Student: Which surface of the target, a DUF448 domain-containing protein from Syntrophomonadaceae, does this 88-residue minibinder cover? Here are the sequences.

Target: MNMARMRKLPLRMCVGCREMKIKKELIRIVRSPDGQIVVDSTGKKAGRGAYICPDLQCFNKAVKSKSIHKALEHDIPAEVLAAIEAKIAGMNS

Starting binder: GNYEDLSKEEIEEIIDNMDDIGDDLFDLIRKARKNGKSVKDISKEELVSVAERVLKKHLHENLKSPKQQERAIRLMLDYMLEVIKKYQ

Predicted complex (target, then binder):
């Protein structure tokens, strides 16, 4: 199919709403091999990733259900949760 | 150019799936450390297996020739070796 030469946009599941979304439209949180957990603005940081819509409802669902913790297999530092919330506010303002 | 190597678009597709490589490499690094070994003890065969899995899962339909697949594997290996160097 000629459409196969056009790049398909990769999809990932938001851990809040559990719907498949375009990866570039999601916030990625990564646990790096040295154990650091950060918001990954590049999409290329090495480590285990979790994805969430830039939407406070999805964020709140993910926090309440511990979905980010489950995806990264680690507790999420409060400063990282604050950074996610701040990024959502910045993307939606 | 577009000679028997990967096109710009194909390279971008590999880059778009580097997060899957990172997930598998994270597991390899964790396993090595749990066994009292360092990241430099991860074998080349283990790294090739990660690249082949990502190729098969995400890239196979767009990279059908063996030469394109070999090049894609080399790019993924280069990425993993850079990560290992960073986190050893």

Tutor: A stretch of strands and loops rich in arginine and lysine, met mostly by the binder's first helix, with help from its third. Every structure and effect on binding here comes from computation rather than experiment.

Student: I'll name binder residues as the ones substituted, and target residues as their partners. Asn17 hydrogen-bonds to Arg12, while Arg30 pairs with Glu73 but sits near the positive Arg31 and Arg48. Does Asn17Asp with Arg30Ile help, hurt or do nothing?

Tutor: It hurts, by prediction. The binder shifts, Asp17 pairs with target Lys24, Ile30 finds no steady partner, and binder Asp19 loses its salt bridge to target Lys23. The new pairing apparently cannot cover the losses.

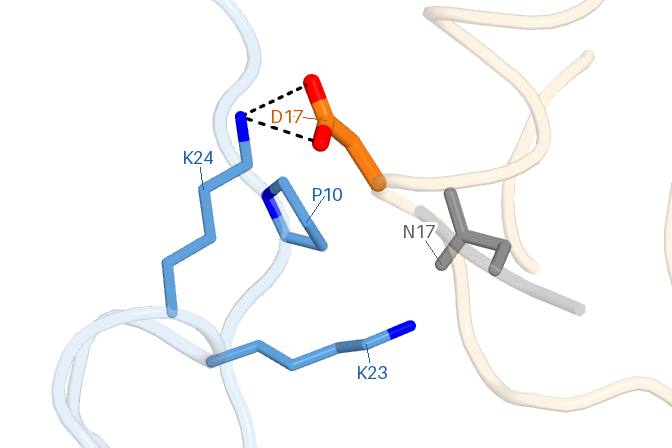
Asn17Asp near target Pro10, Lys23 and Lys24, with the old binder laid onto the new pose, the old side chain gray, the new orange and target residues blue. The close-ups each come from a single predicted structure, whose polar contacts are dashed; a bond that most other predictions lack is treated as absent in the text.

Student: Asp19 forms salt bridges with Arg12 and Lys23 and a hydrogen bond with Tyr51; Asp20 grazes Arg12. What's the verdict on Asp19Pro with Asp20Gly?

Tutor: Very unfavourable, with much weaker predicted binding and no reliable placement. Both acids disappear, and proline and glycine tend to destabilize helices, so either effect could be responsible.

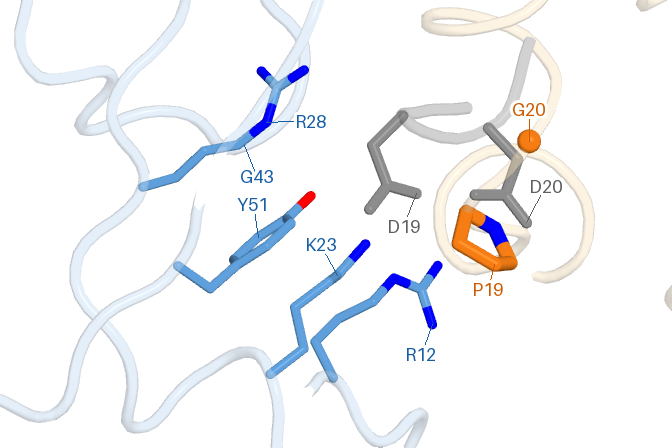
Asp19Pro and Asp20Gly laid onto the earlier pose, near target Arg12, Lys23 and Tyr51.

Student: Tyr87, in the third helix, rests against Pro33 and Asp34. Does Asp19Asn with Tyr87Asn push affinity up or down?

Tutor: Far down, in the prediction, and the binder's position becomes uncertain. Asparagine keeps aspartate's shape without its charge, which may matter between basic residues, though the lost ring could contribute.

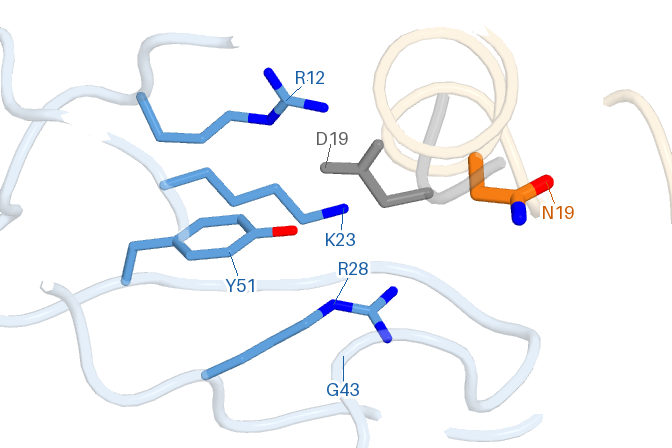
Asp19Asn near target Arg12, Lys23 and Tyr51.

Student: Glu13 lies against Arg7, and Phe26 nestles among Arg31, Ser32, Pro33, Gly47 and Arg48. Is Glu13Trp with Phe26Ala a poorer binder than the start?

Tutor: Yes, it is predicted to be poorer, with no trustworthy arrangement. Alanine probably leaves the ring's space empty, but the bulky tryptophan may share the blame.

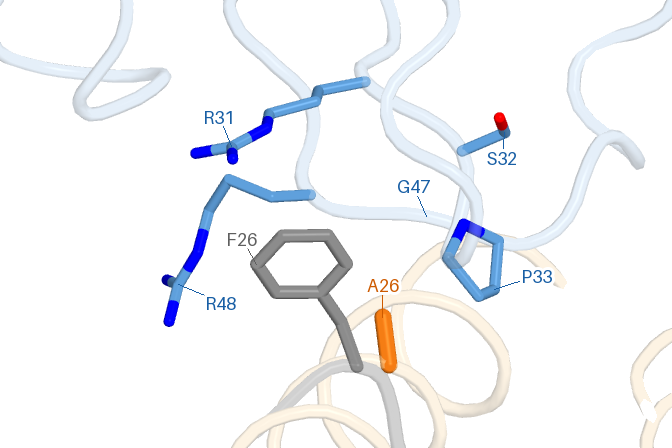
Phe26Ala near target Arg31, Ser32, Pro33, Gly47 and Arg48.

Student: Would Asp19Ser with Tyr87Phe be preferred, changing those same partners of Arg12 and Pro33?

Tutor: No, the start is expected to bind far better, and this candidate has no dependable placement. Phenylalanine preserves the ring, so suspicion falls mainly on the missing charge at 19.

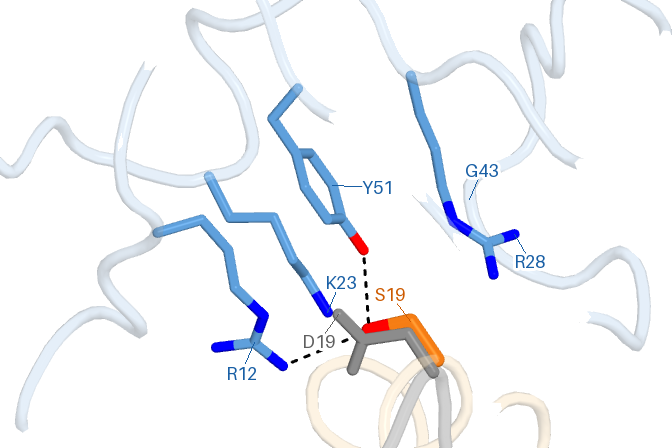
Asp19Ser near target Arg12, Lys23 and Tyr51.

Student: Neither Glu10, in the first helix, nor Leu59, in a loop, steadily touches the target. How do you rate Glu10Ile with Leu59Glu?

Tutor: It helps predicted binding and becomes the working design. Neither new residue touches steadily either, and binder Lys86 now approaches the like-charged target Lys45. The contacts don't explain the gain.

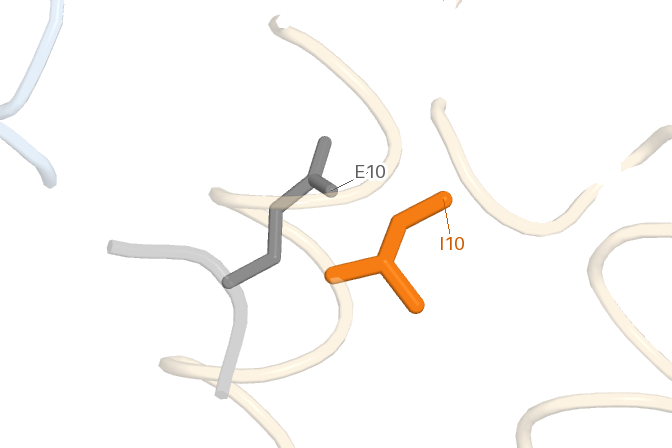
Glu10Ile, with no target residue close enough to draw.

Student: Asp16 pairs with Arg7, leans on Pro10 and makes a backbone hydrogen bond with Lys23. Asp20 now pairs with Arg12. Your verdict on Asp16Asn with Asp20Ser?

Tutor: Strongly unfavourable for modelled binding, with no convincing fit. Neutralizing both acids likely removes much of the attraction to those arginines.

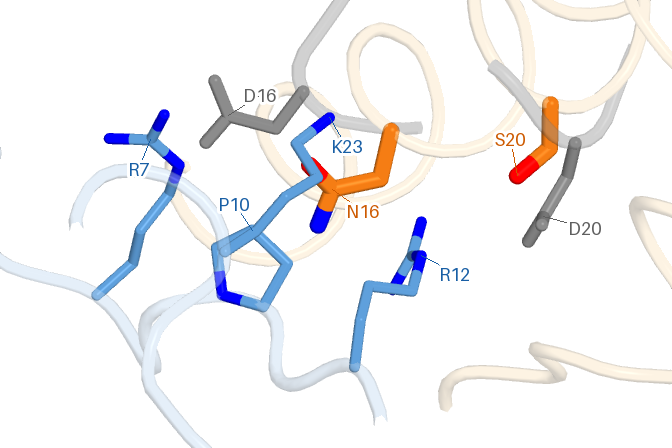
Asp16Asn and Asp20Ser laid onto the earlier pose, near target Arg7, Pro10, Arg12 and Lys23.

Student: Asp19 still holds Arg12, Lys23 and Tyr51, and Arg30 holds Glu73. Which way does Asp19Gln with Arg30Tyr move affinity?

Tutor: Sharply down, as computed, leaving the placement unresolved. Glutamine can hydrogen-bond but cannot form salt bridges, and tyrosine gives up the one to Glu73 too.

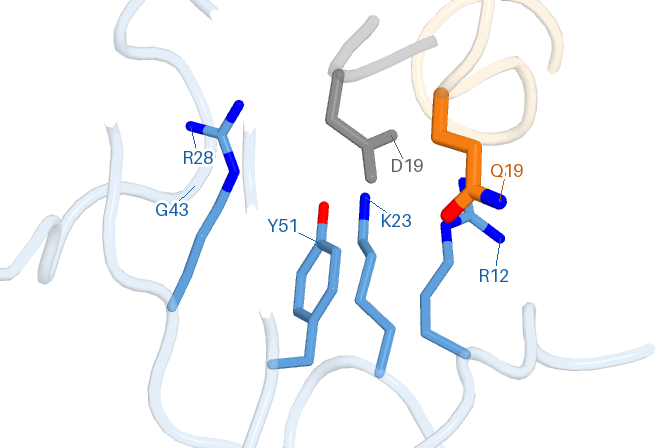
Asp19Gln laid onto the earlier pose, near target Arg12, Lys23 and Tyr51.

Student: Tyr79, in the third helix, hydrogen-bonds to the backbone of Lys44, and Phe26 sits between Pro33 and Arg48. Is Phe26Thr with Tyr79Glu poorer than the working design?

Tutor: Yes, far poorer by prediction, and it cannot be placed reliably. Threonine probably fills too little of the ring's space, and glutamate cannot replace tyrosine's hydroxyl as a donor.

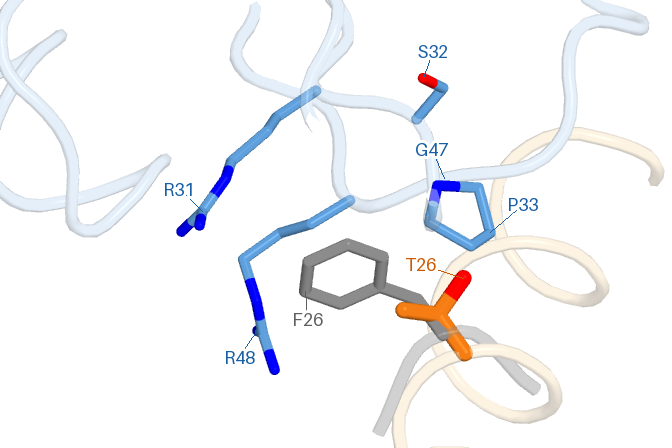
Phe26Thr near target Arg31, Ser32, Pro33, Gly47 and Arg48.

Student: Would Asp20Ala with Lys86His be preferred? The old residues pair with Arg12 and sit near Lys45, respectively.

Tutor: No, the working design is predicted to bind much better, and this one finds no clear position. Histidine should ease the repulsion, so the lost acid seems the likelier cause.

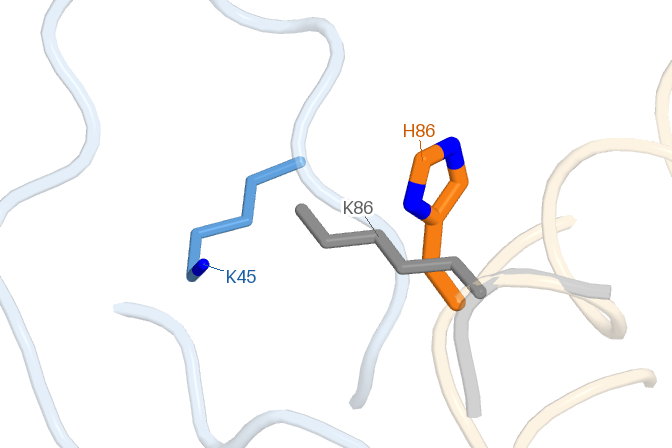
Lys86His laid onto the earlier pose, near target Lys45.

Student: Glu9 has no steady partner, while Asp27 forms a salt bridge with Arg48. Rate Glu9Tyr with Asp27Leu.

Tutor: It hurts predicted binding badly. Tyr9 settles against target Arg5, but Leu27 only brushes Arg48. Added packing seemingly fails to make up for a broken salt bridge and less negative charge.

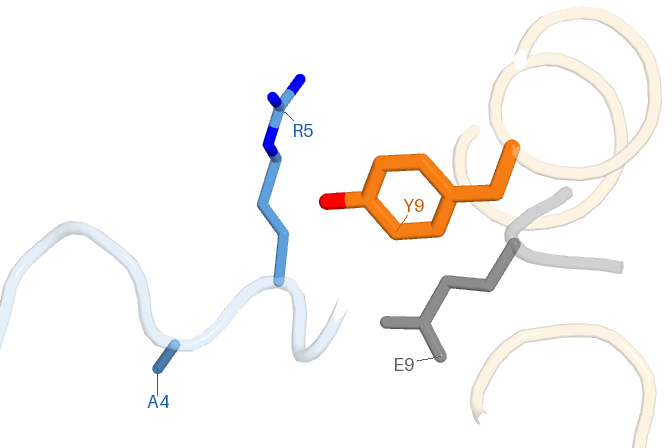
Glu9Tyr near target Ala4 and Arg5.

Student: What's the verdict on Glu9Phe with Asp19Asn, changing that free glutamate and the partner of Arg12, Lys23 and Tyr51?

Tutor: Very unfavourable in the prediction, without a credible arrangement. Every uncharged replacement at 19 has gone this way, which suggests the acid matters, although each came with another substitution.

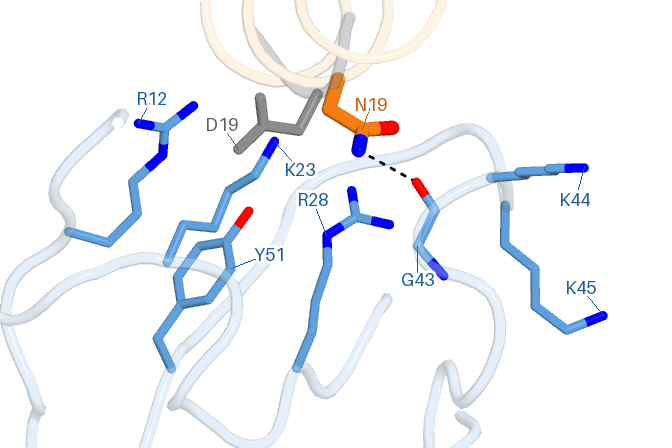
Asp19Asn near target Arg12, Lys23, Lys44 and Tyr51.

Student: And Asp16Asn with Arg30Tyr, at the partners of Arg7 and Glu73: affinity up or down?

Tutor: Down, as modelled. The binder shifts, Asn16 merely skims target Arg7 and Lys8, and Tyr30 lies against target Arg31, Pro33 and Gly35. Binder Asp27 gains a salt bridge to target Arg31, but hydrogen bonds to target Tyr51 and Gly47 vanish, as does binder Glu12's pairing with Arg7. The rearrangement seems to cost more than it returns.

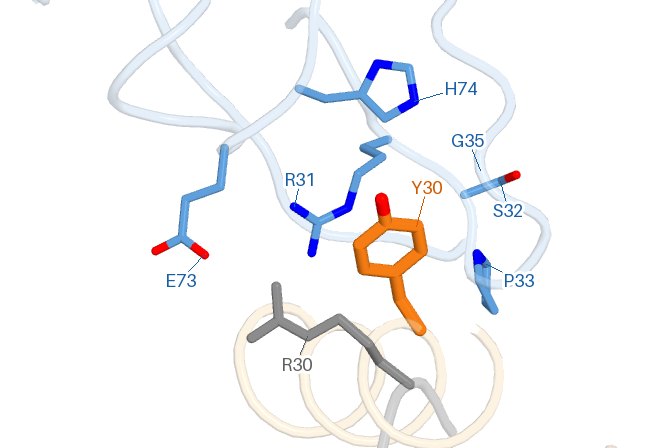
Arg30Tyr near target Arg31, Pro33, Gly35 and Glu73.

Student: Is Glu9Asn with Arg30Tyr poorer, again replacing the free glutamate and Glu73's partner?

Tutor: Yes, much poorer by prediction. Neither new residue makes steady contact, and binder Asp23 loses a salt bridge to target Arg48. Arg30 may be useful despite its positive neighbours, though the charge lost at 9 could also count.

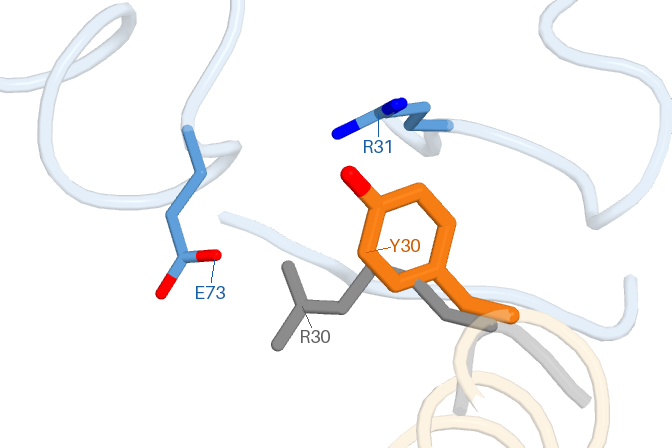
Arg30Tyr near target Arg31 and Glu73.

Student: Met18 has no steady contact, and Asp20 pairs with Arg12. Would Met18Leu with Asp20Glu be preferred?

Tutor: Yes, it is predicted to bind better, and both carry forward into the working design. Glu20 keeps the salt bridge and also packs against Arg12, plausibly thanks to its extra length. Leu18 shows no steady contact here but may contribute indirectly.

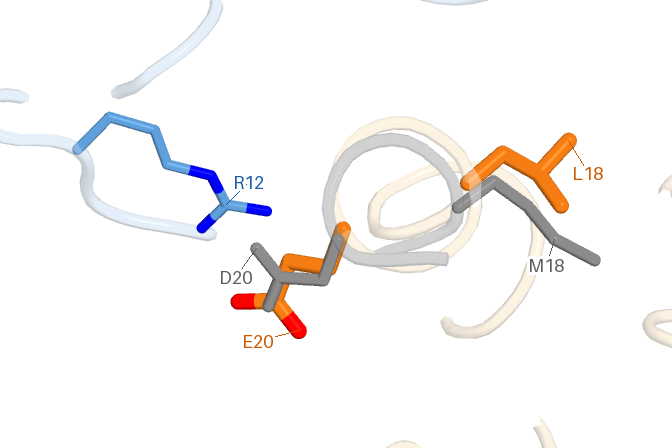
Asp20Glu and Met18Leu, with target Arg12.

Student: Asp23 packs and pairs with Arg48 and hydrogen-bonds to the backbones of Gly47 and Gly49. His60, in a loop, has no steady partner. Rate Asp23Glu with His60Phe.

Tutor: It helps, by prediction, and becomes the working design. Glu23 keeps the Arg48 packing and the Gly49 bond, though not the salt bridge, and binder Gly22 takes over the Gly47 bond. Binder Glu13 now packs on target Lys8 and bonds to its backbone, while Phe60 makes no steady contact. The helix may sit better, but neither substitution can be credited alone.

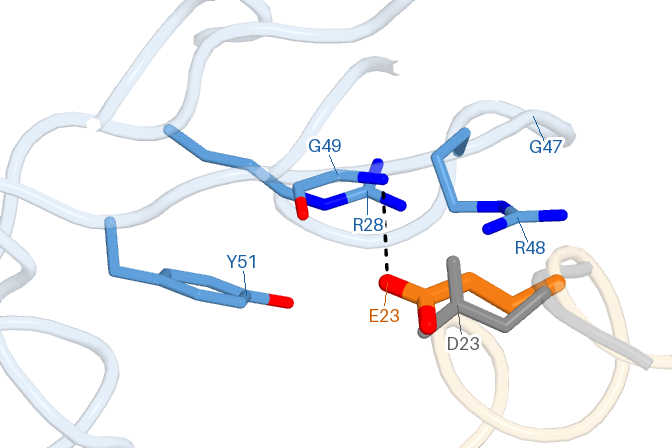
Asp23Glu near target Gly47, Arg48 and Gly49.

Student: Your verdict on reversing the loop change with Phe60His, plus Tyr87His at the ring against Pro33 and Asp34?

Tutor: Unfavourable, with weaker predicted binding. His87 keeps that packing and hydrogen-bonds to target Asp34, which also pairs with binder Arg33, yet Glu13 loses its bond to the Lys8 backbone. His60 has no steady partner. The contacts don't clearly account for the drop.

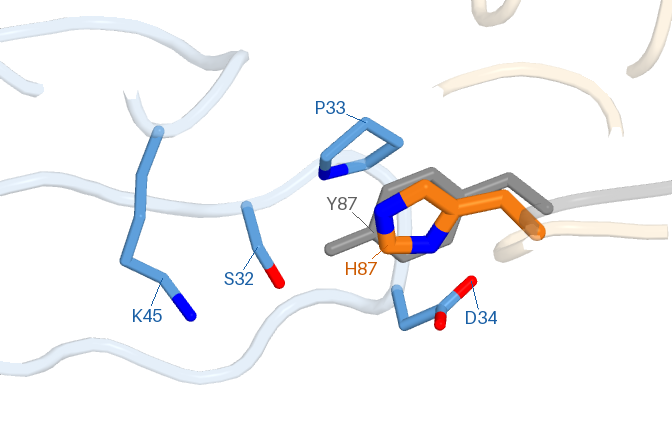
Tyr87His near target Ser32, Pro33 and Asp34.

Student: Glu13 engages Arg7 and Lys8, whereas Glu45, in the second helix, has no steady contact. Does Glu13Met with Glu45Lys send affinity up or down?

Tutor: Down, as predicted. Neither new residue holds the target. Losing that loop contact probably matters, and a more positive binder may suit this basic surface less.

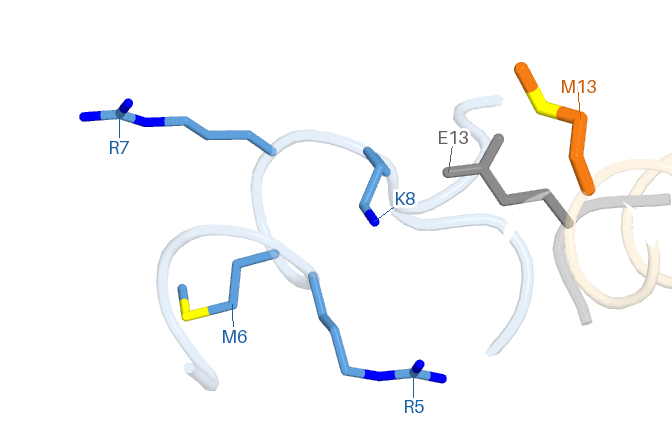
Glu13Met near target Arg5, Met6, Arg7 and Lys8.

Student: Is Glu13Gly with Arg71Phe poorer? Unlike Glu13 on that loop, Arg71 in the third helix has no steady partner.

Tutor: Yes, poorer in the prediction. Gly13 scarcely reaches Arg7, and Phe71 makes no steady contact. As with tryptophan and methionine, giving up the glutamate is a plausible cause.

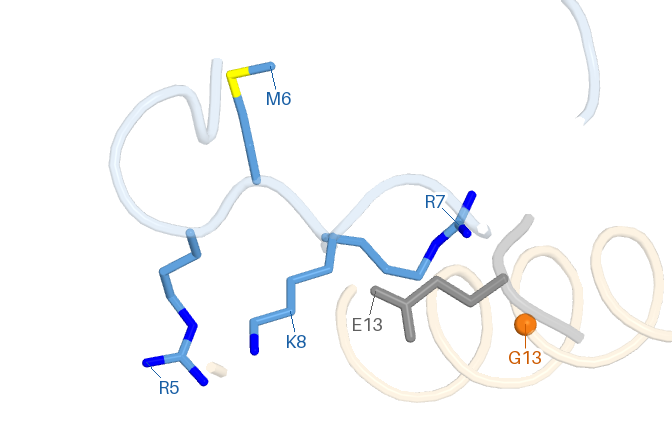
Glu13Gly near target Arg5, Met6, Arg7 and Lys8.

Student: Which design comes out best?

Tutor: The one carrying Glu10Ile, Met18Leu, Asp20Glu, Asp23Glu, Leu59Glu and His60Phe. It is predicted to bind far better than the start, with a confidently modelled interface in which Leu18 now rests against target Lys44.

Final binder: GNYEDLSKEIIEEIIDNLDEIGEDLFDLIRKARKNGKSVKDISKEELVSVAERVLKKHEFENLKSPKQQERAIRLMLDYMLEVIKKYQ

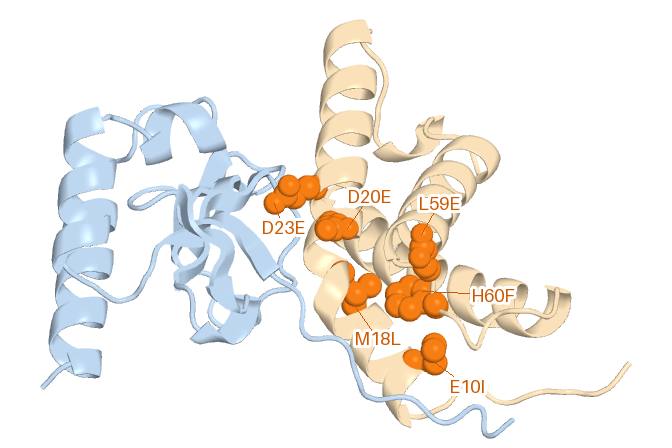
The final complex, with the target pale blue, the binder pale orange and side chains that differ from the start as orange spheres.

Student: So what does this target want from a binder?

Tutor: The predictions favor an acidic first helix along its basic surface, though paired substitutions make each position's role an inference. Keep binder Asp19 between target Arg12, Lys23 and Tyr51, binder Glu12, Glu13 and Asp16 along the target's Arg7 loop, and binder Asp27 against target Arg48. Glutamate suits binder position 20, beside target Arg12, and position 23, beside target Arg48 and Gly49.

They also favor a large ring at binder 26, between target Pro33 and Arg48, and arginine at 30, facing target Glu73. On the third helix, the best design keeps Tyr79 on the target's Lys44 backbone and Tyr87 on its Pro33 and Asp34. Avoid neutralizing the interface acids, even with similar amides, shrinking Phe26, putting proline or glycine in place of the first helix's acids, or trading salt bridges for hydrophobic bulk.